The target is the Ras-associating domain of human diacylglycerol kinase theta.

Target sequence: AQEVLKIYPGWLKVGVAYVSVRVTPKSTARSVVLEVLPLLGRQAESPESFQLVEVAMGCRHVQRTMLMDEQPLLDRLQDIRQMSVRQVSQTRFYVAESRD

Starting minibinder: HPRIAYLEALVDTDPQYAMKEIIPYIFDPKTARAALRVVKKGFKHALKHDIDNEQLVVAIFRVVFHPKLFKLFKEELKKQ

Folding the sequences together gives this model.
């Protein structure tokens, strides 16, 4: 099984660009960062300086989750879909500079 | 602020433009709260119509990764 996921650059430049990555059962937050950085022109930078960030937003709430490097993404996507059935929300993923 | 009110009114008819143009006002303390109301309206519009508003994505990311703005935005979402 695999899915296609849109990843947005967290440095928030004008003109939104995203990249699409394939997410497989072996995909983690770190493996996605490793795939995405070259596509966004940041291949020379250390992958450890970046993290995958999940932003979920509903009518009355917003939540930011910094995904652990080892987080299996298909598992997380399934959790998000189950939560979306219970509450209307939109979730997007960003690659952002790590501050922790 | 007349420009912000104009952009707020435009959310329903030109949501991409409204979200693009509101971004600078988010970072001005004098206009931030009004601008965040416009971002909230843009989000509610996108959710209601199931649309992908790329400028909204930029606006929300800018807000979420700014501690003071994130707090204000959470407060704004709880209103109404």
């Amino acid at each position: 099984a695999q899915e296609v996921l849109k990843i947005y650059p967290g440095w928030l430049k004008v003109g939104v660009a995203y990249v699409s990555v394939r997410v497989t059962p072996k995909s983690t937050a770190r493996s996605v960062v490793l795939e995405v950085l070259p596509l966004l022109g940041r291949q020379a930078e250390s992958p450890e300086s970046f993290q995958l960030v999940e932003v979920a937003m509903g009518c009355r709430h917003v939540q930011r989750t910094m995904l652990m490097d080892e987080q299996p993404l298909l598992d997380r996507l399934q959790d998000i879909r189950q939560m979306s059935v219970r509450q209307v929300s939109q979730t997007r993923f960003y690659v952002a500079e790590s501050r922790d | 602020h007349p420009r912000i009110a104009y952009l707020e009114a435009l959310v329903d008819t030109d949501p991409q433009y409204a979200m693009k143009e509101i971004i600078p006002y988010i970072f001005d303390p004098k206009t931030a709260r009004a601008a965040l109301r416009v971002v909230k309206k843009g989000f509610k519009h996108a959710l209601k119509h199931d649309i992908d508003n790329e400028q909204l994505v930029v606006a929300i990311f800018r807000v979420v990764f700014h501690p003071k703005l994130f707090k204000l935005f959470k407060e704004e979402l709880k209103k109404q």

All structures and binding effects described here are computed, and none has been measured in a lab.

What happens when the binder takes on two aromatic side chains, V57F and V58W? In its fourth helix, V57 rests against the target's Y8, R92 and Y94, and V58 against target V16.

Result: Predicted affinity is about level, so the starting design remains the parent, the best so far and the base for the next mutant. F57 meets target M57 and R92 and makes a backbone hydrogen bond to Y94, while W58 reaches target G10 and W11. Binder I60 and F73 lose touch with M57, so the extra bulk may simply trade some contacts for others.

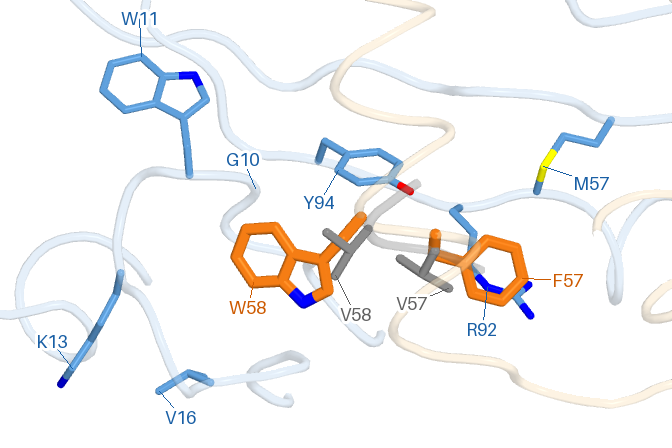
V57F and V58W near target G10, W11, M57 and Y94, with old side chains in gray, new ones in orange and target residues in blue. In every panel, a dashed line is a polar contact in that particular model; the text follows the consensus of the predictions, so the two can differ.

How about E54D with F65E, in the same helix? E54 only grazes target V16 and Y18, while F65 lies against target V53, R64 and A96.

Result: The pair is predicted to improve binding, and this mutant becomes the parent. D54 forms a salt bridge with target K6 and a hydrogen bond with Y8. E65 forms a salt bridge with target R64, hydrogen-bonds to Y94 and touches W11. Each acid finds a positive charge and a tyrosine, which plausibly explains the gain, though their shares cannot be separated.

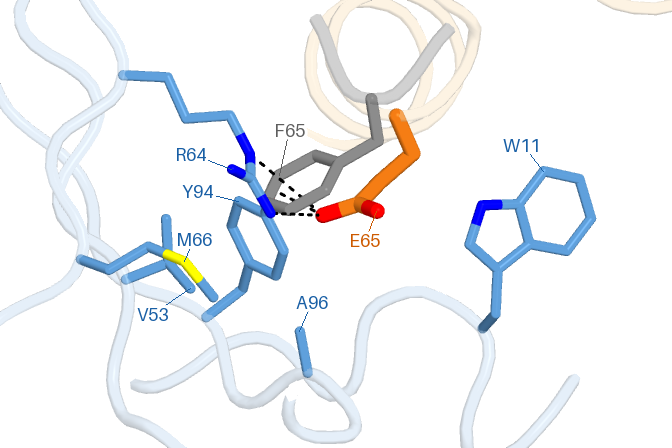
F65E among target W11, V53, R64, Y94 and A96.

What do V64Q and Q80D do together? Binder V64 touches target R64 and Y94, and Q80, at the binder's tip, brushes target R60.

Result: The swaps are computed to be neutral and are not kept. Q64 hydrogen-bonds to target R64 and touches V55, while D80 has no lasting partner. The new bond may only repay the cost of taking a polar group out of water.

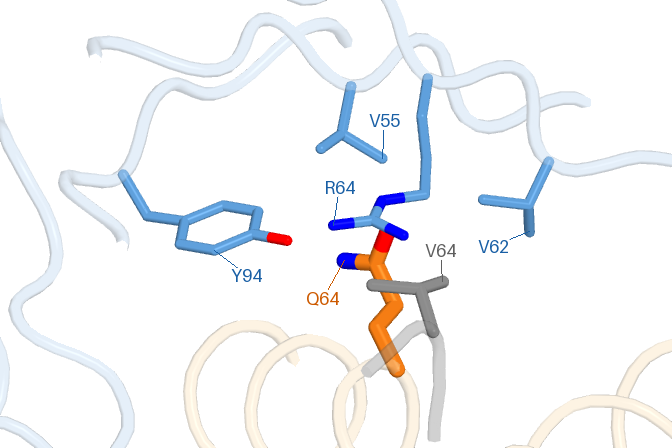
V64Q beside target V55, V62, R64 and Y94.

Does Q80N alone make a difference? It shortens the terminal amide side chain that skims target R60.

Result: The prediction hardly moves, and the parent stays. N80 does hydrogen-bond to R60, but a bond at a presumably mobile chain end is probably worth little.

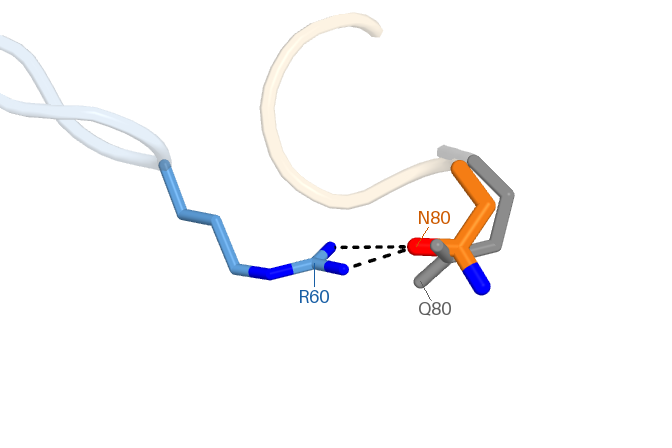
Q80N next to target R60.

What about E65V? The binder's glutamate pairs with target R64, hydrogen-bonds to Y94 and leans on W11.

Result: Predicted affinity falls, so E65 stays. Valine retains only the W11 contact, and the binder shifts on the target. With both valine and the earlier phenylalanine belonging to lower-ranked designs, this site seems to favor an acid that can engage R64 and Y94 over a plain hydrophobic group.

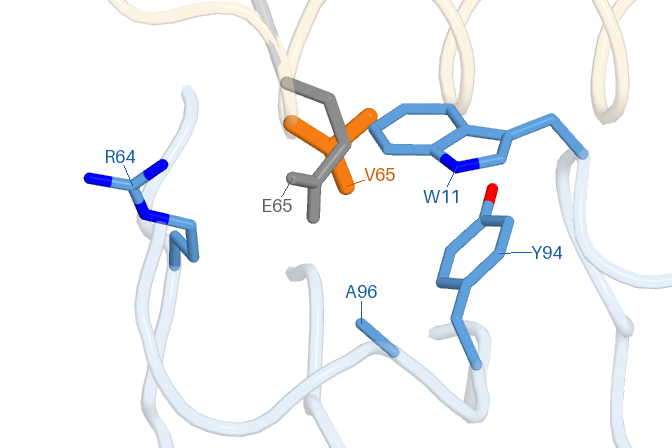
E65V with target W11, R64, Y94 and A96.

How does replacing two lysines, K44R and K74N, play out? K44, in the binder's third helix, has faint contact with target C59, as does K74, in the fifth, with target V62.

Result: This mutant comes out ahead in the prediction and is the new parent. N74 sits against target H61 and hydrogen-bonds to the backbone of V62, a job that suits a short amide. R44 lands near the like charge of target R60. That makes N74 the more obvious explanation, but neither swap is tested alone.

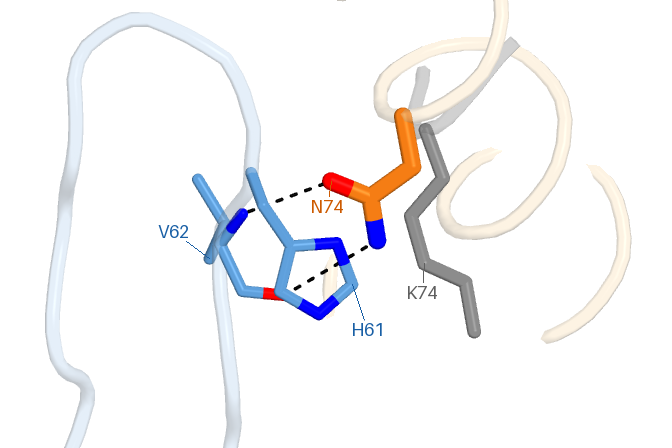
K74N alongside target H61 and V62.

What follows from D52Q plus F61D? D52, in a binder loop, forms salt bridges with target K6 and R92. F61, in the fourth helix, lies across target strand residues Y8, V55, R92, F93 and Y94.

Result: The combination is computed to be strongly unfavorable and is dropped. Q52 has no stable contact, while D61 touches target G10 and hydrogen-bonds to Y94. The binder shifts, and its D54 loses the bonds to target K6 and Y8. Breaking salt bridges and putting a charge on a largely nonpolar patch could both be costly.

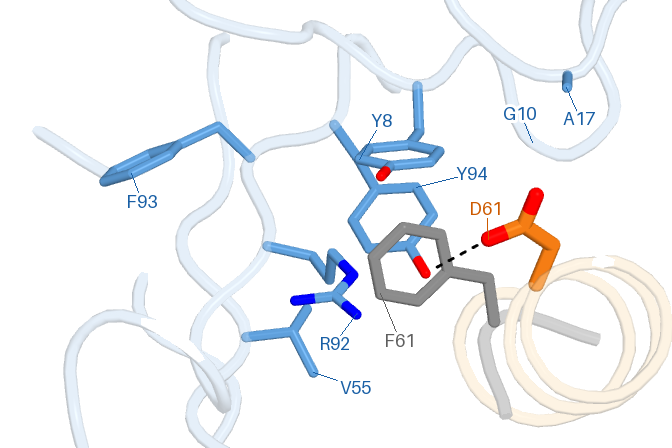
F61D amid target Y8, G10, V55, R92, F93 and Y94.

Does R62L matter? This arginine in the binder's fourth helix rests on target W11.

Result: The swap is predicted to be harmless but no real gain, so R62 remains. Leucine also lies against W11, suggesting that this contact needs nonpolar surface more than charge.

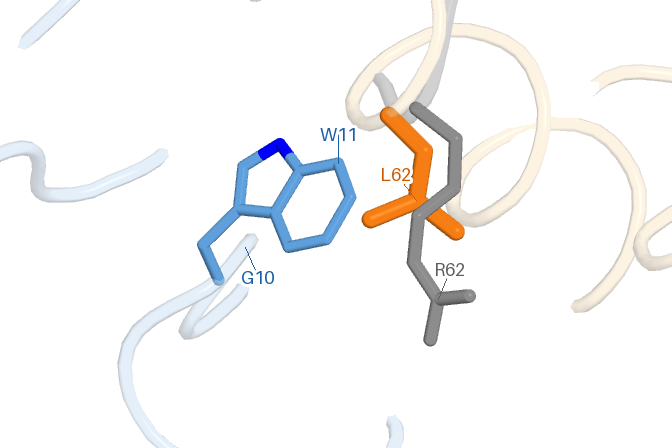
R62L near target G10 and W11.

What if two side chains grow, through A46T and V64W? A46, in the binder's third helix, just reaches target Q90, and V64 sits against target R64 and Y94.

Result: Predicted affinity falls sharply, and the parent is retained. T46 still only grazes Q90. W64 spreads over target V55, V62, Q63 and R64 and hydrogen-bonds to Y94, but binder D54, I60 and F61 lose contacts elsewhere. The large ring may disturb the surrounding fit, although a role for T46 cannot be excluded.

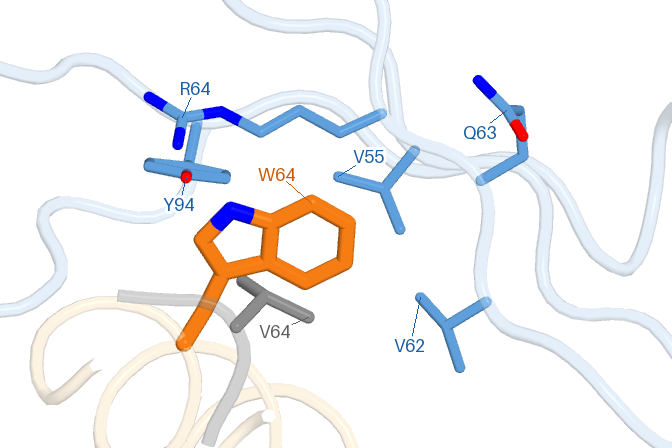
V64W with target V55, V62, Q63, R64 and Y94.

Where does K78Q lead? In the binder's fifth helix, K78 uses its backbone to hydrogen-bond to target R60.

Result: Predicted binding is essentially unchanged, and K78 stays. Glutamine preserves that bond and adds one to the backbone of R60, while binder E65 loses a salt bridge to target R99. These changes may offset each other.

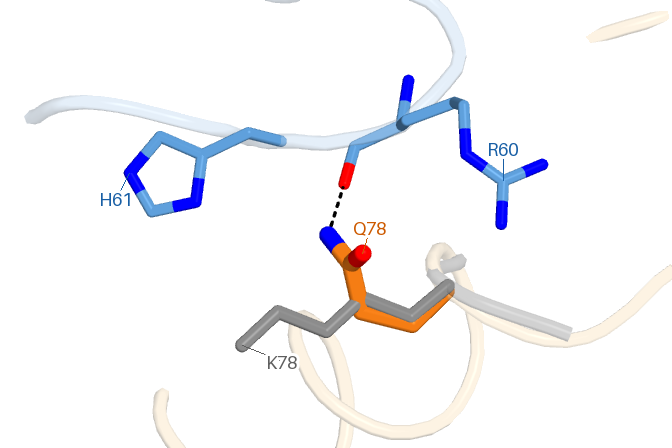
K78Q beside target R60 and H61.

How does F61V fare? It puts a small branched side chain in place of the binder ring that spans target Y8, V55, R92, F93 and Y94.

Result: The swap is predicted to improve binding greatly, and it carries forward. V61 touches only Y94, but binder V58 now reaches target A17, and binder R62 meets target G10 and hydrogen-bonds to its backbone. A smaller residue may let the helix settle against the target's loop, without the charge that aspartate brought. The contacts alone do not account for so large a gain.

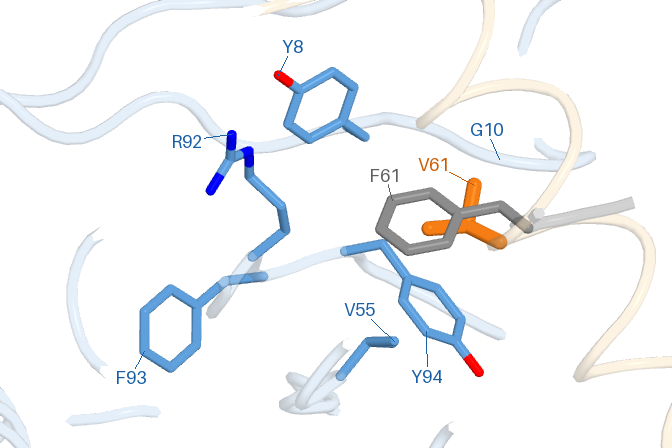
F61V among target Y8, G10, V55, R92, F93 and Y94.

And F43L, in the binder's third helix? This phenylalanine contacts target M57, G58 and C59.

Result: Predicted affinity rises slightly, enough to make this the parent. L43 keeps only M57, but binder R44 gains a hydrogen bond to the backbone of C59, and binder L47 reaches G58. Leucine perhaps leaves its neighbors more room to approach.

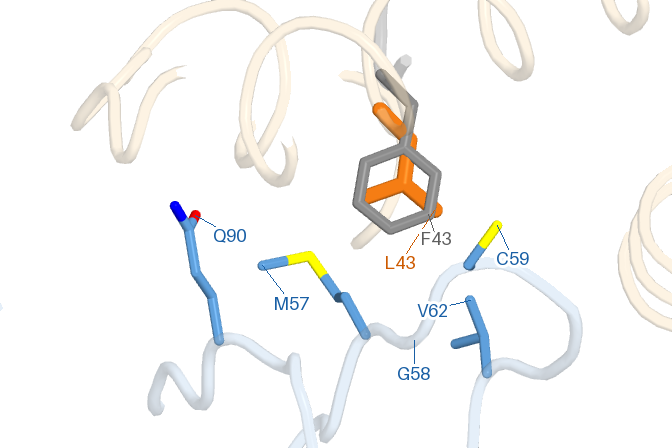
F43L near target M57, G58 and C59.

What comes of making two binder arginines aromatic, with R44W and R62Y? R44 touches target C59 and bonds to its backbone, close to the positive R60. R62 contacts and hydrogen-bonds with target G10 and W11.

Result: The mutant roughly ties with the parent in the prediction and is set aside. W44 keeps the C59 interactions and removes the like-charge pairing. Y62 still touches G10 and W11 but loses the hydrogen bonds. The effects could cancel, or both could be small.

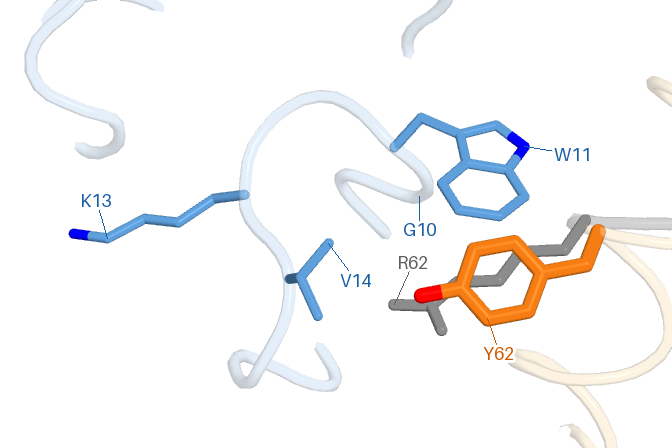
R62Y, from the double mutant, with target G10, W11, K13 and V14.

What does R62Y do by itself? It replaces the same binder arginine at target G10 and W11, leaving R44 in place.

Result: This swap is computed to be neutral too, and is not adopted. Tyrosine again touches both residues without hydrogen-bonding to them. Those bonds appear dispensable, and comparison with the double mutant suggests that R44W matters little.

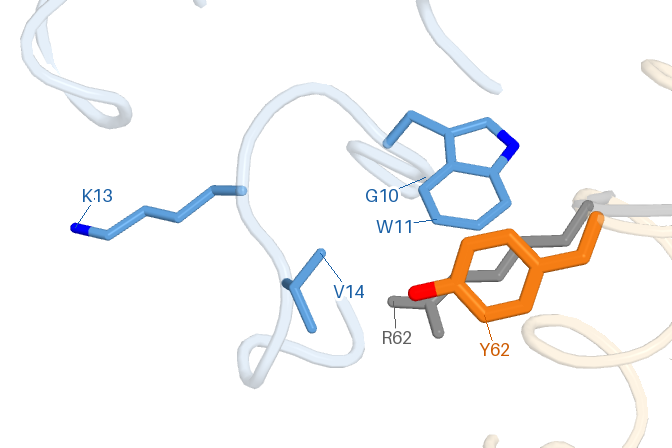
R62Y alone, with target G10, W11, K13 and V14.

The best design overall carries F43L, K44R, E54D, F61V, F65E and K74N. It comes out far ahead of the start in the prediction, with a confidently modelled interface.

Final sequence: HPRIAYLEALVDTDPQYAMKEIIPYIFDPKTARAALRVVKKGLRHALKHDIDNDQLVVAIVRVVEHPKLFKLFNEELKKQ

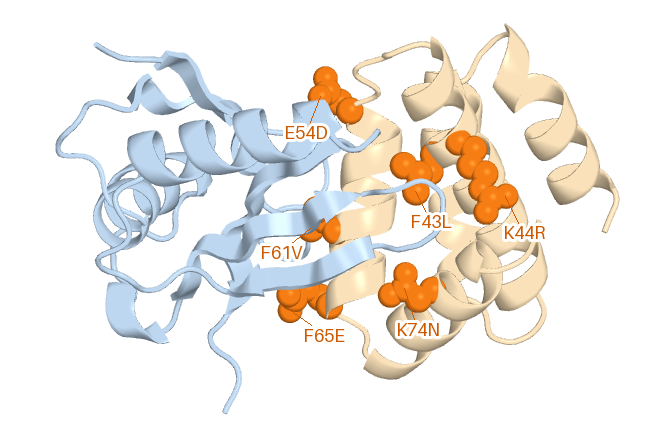
The whole final complex, with the target in pale blue, the binder in pale orange and side chains that differ from the start as orange spheres.

What does this target want from a binder? The predictions favor acids flanking a compact nonpolar center. On one side, binder D52 pairs with target K6 and R92, and binder D54 engages target K6 and Y8. On the other, binder E65 meets target R64, R99 and Y94. Between them, binder V57, I60, V61 and V64 cover the target's strands, with the clearest evidence for a small side chain at 61. Around the target's M57 to V62 stretch, the favored design places hydrophobic L43, L47, F70, F73 and L77, plus a short amide at 74 that reaches the target backbone.

Binder positions 44, 62, 78 and 80 look more tolerant. The predictions argue against trading the acid at 65 for a hydrophobic residue and, on the evidence of paired swaps, against neutralizing 52 while charging 61, or enlarging 46 while putting tryptophan at 64. They appear to favor side chains that let the whole interface fit over those that make the most contacts themselves.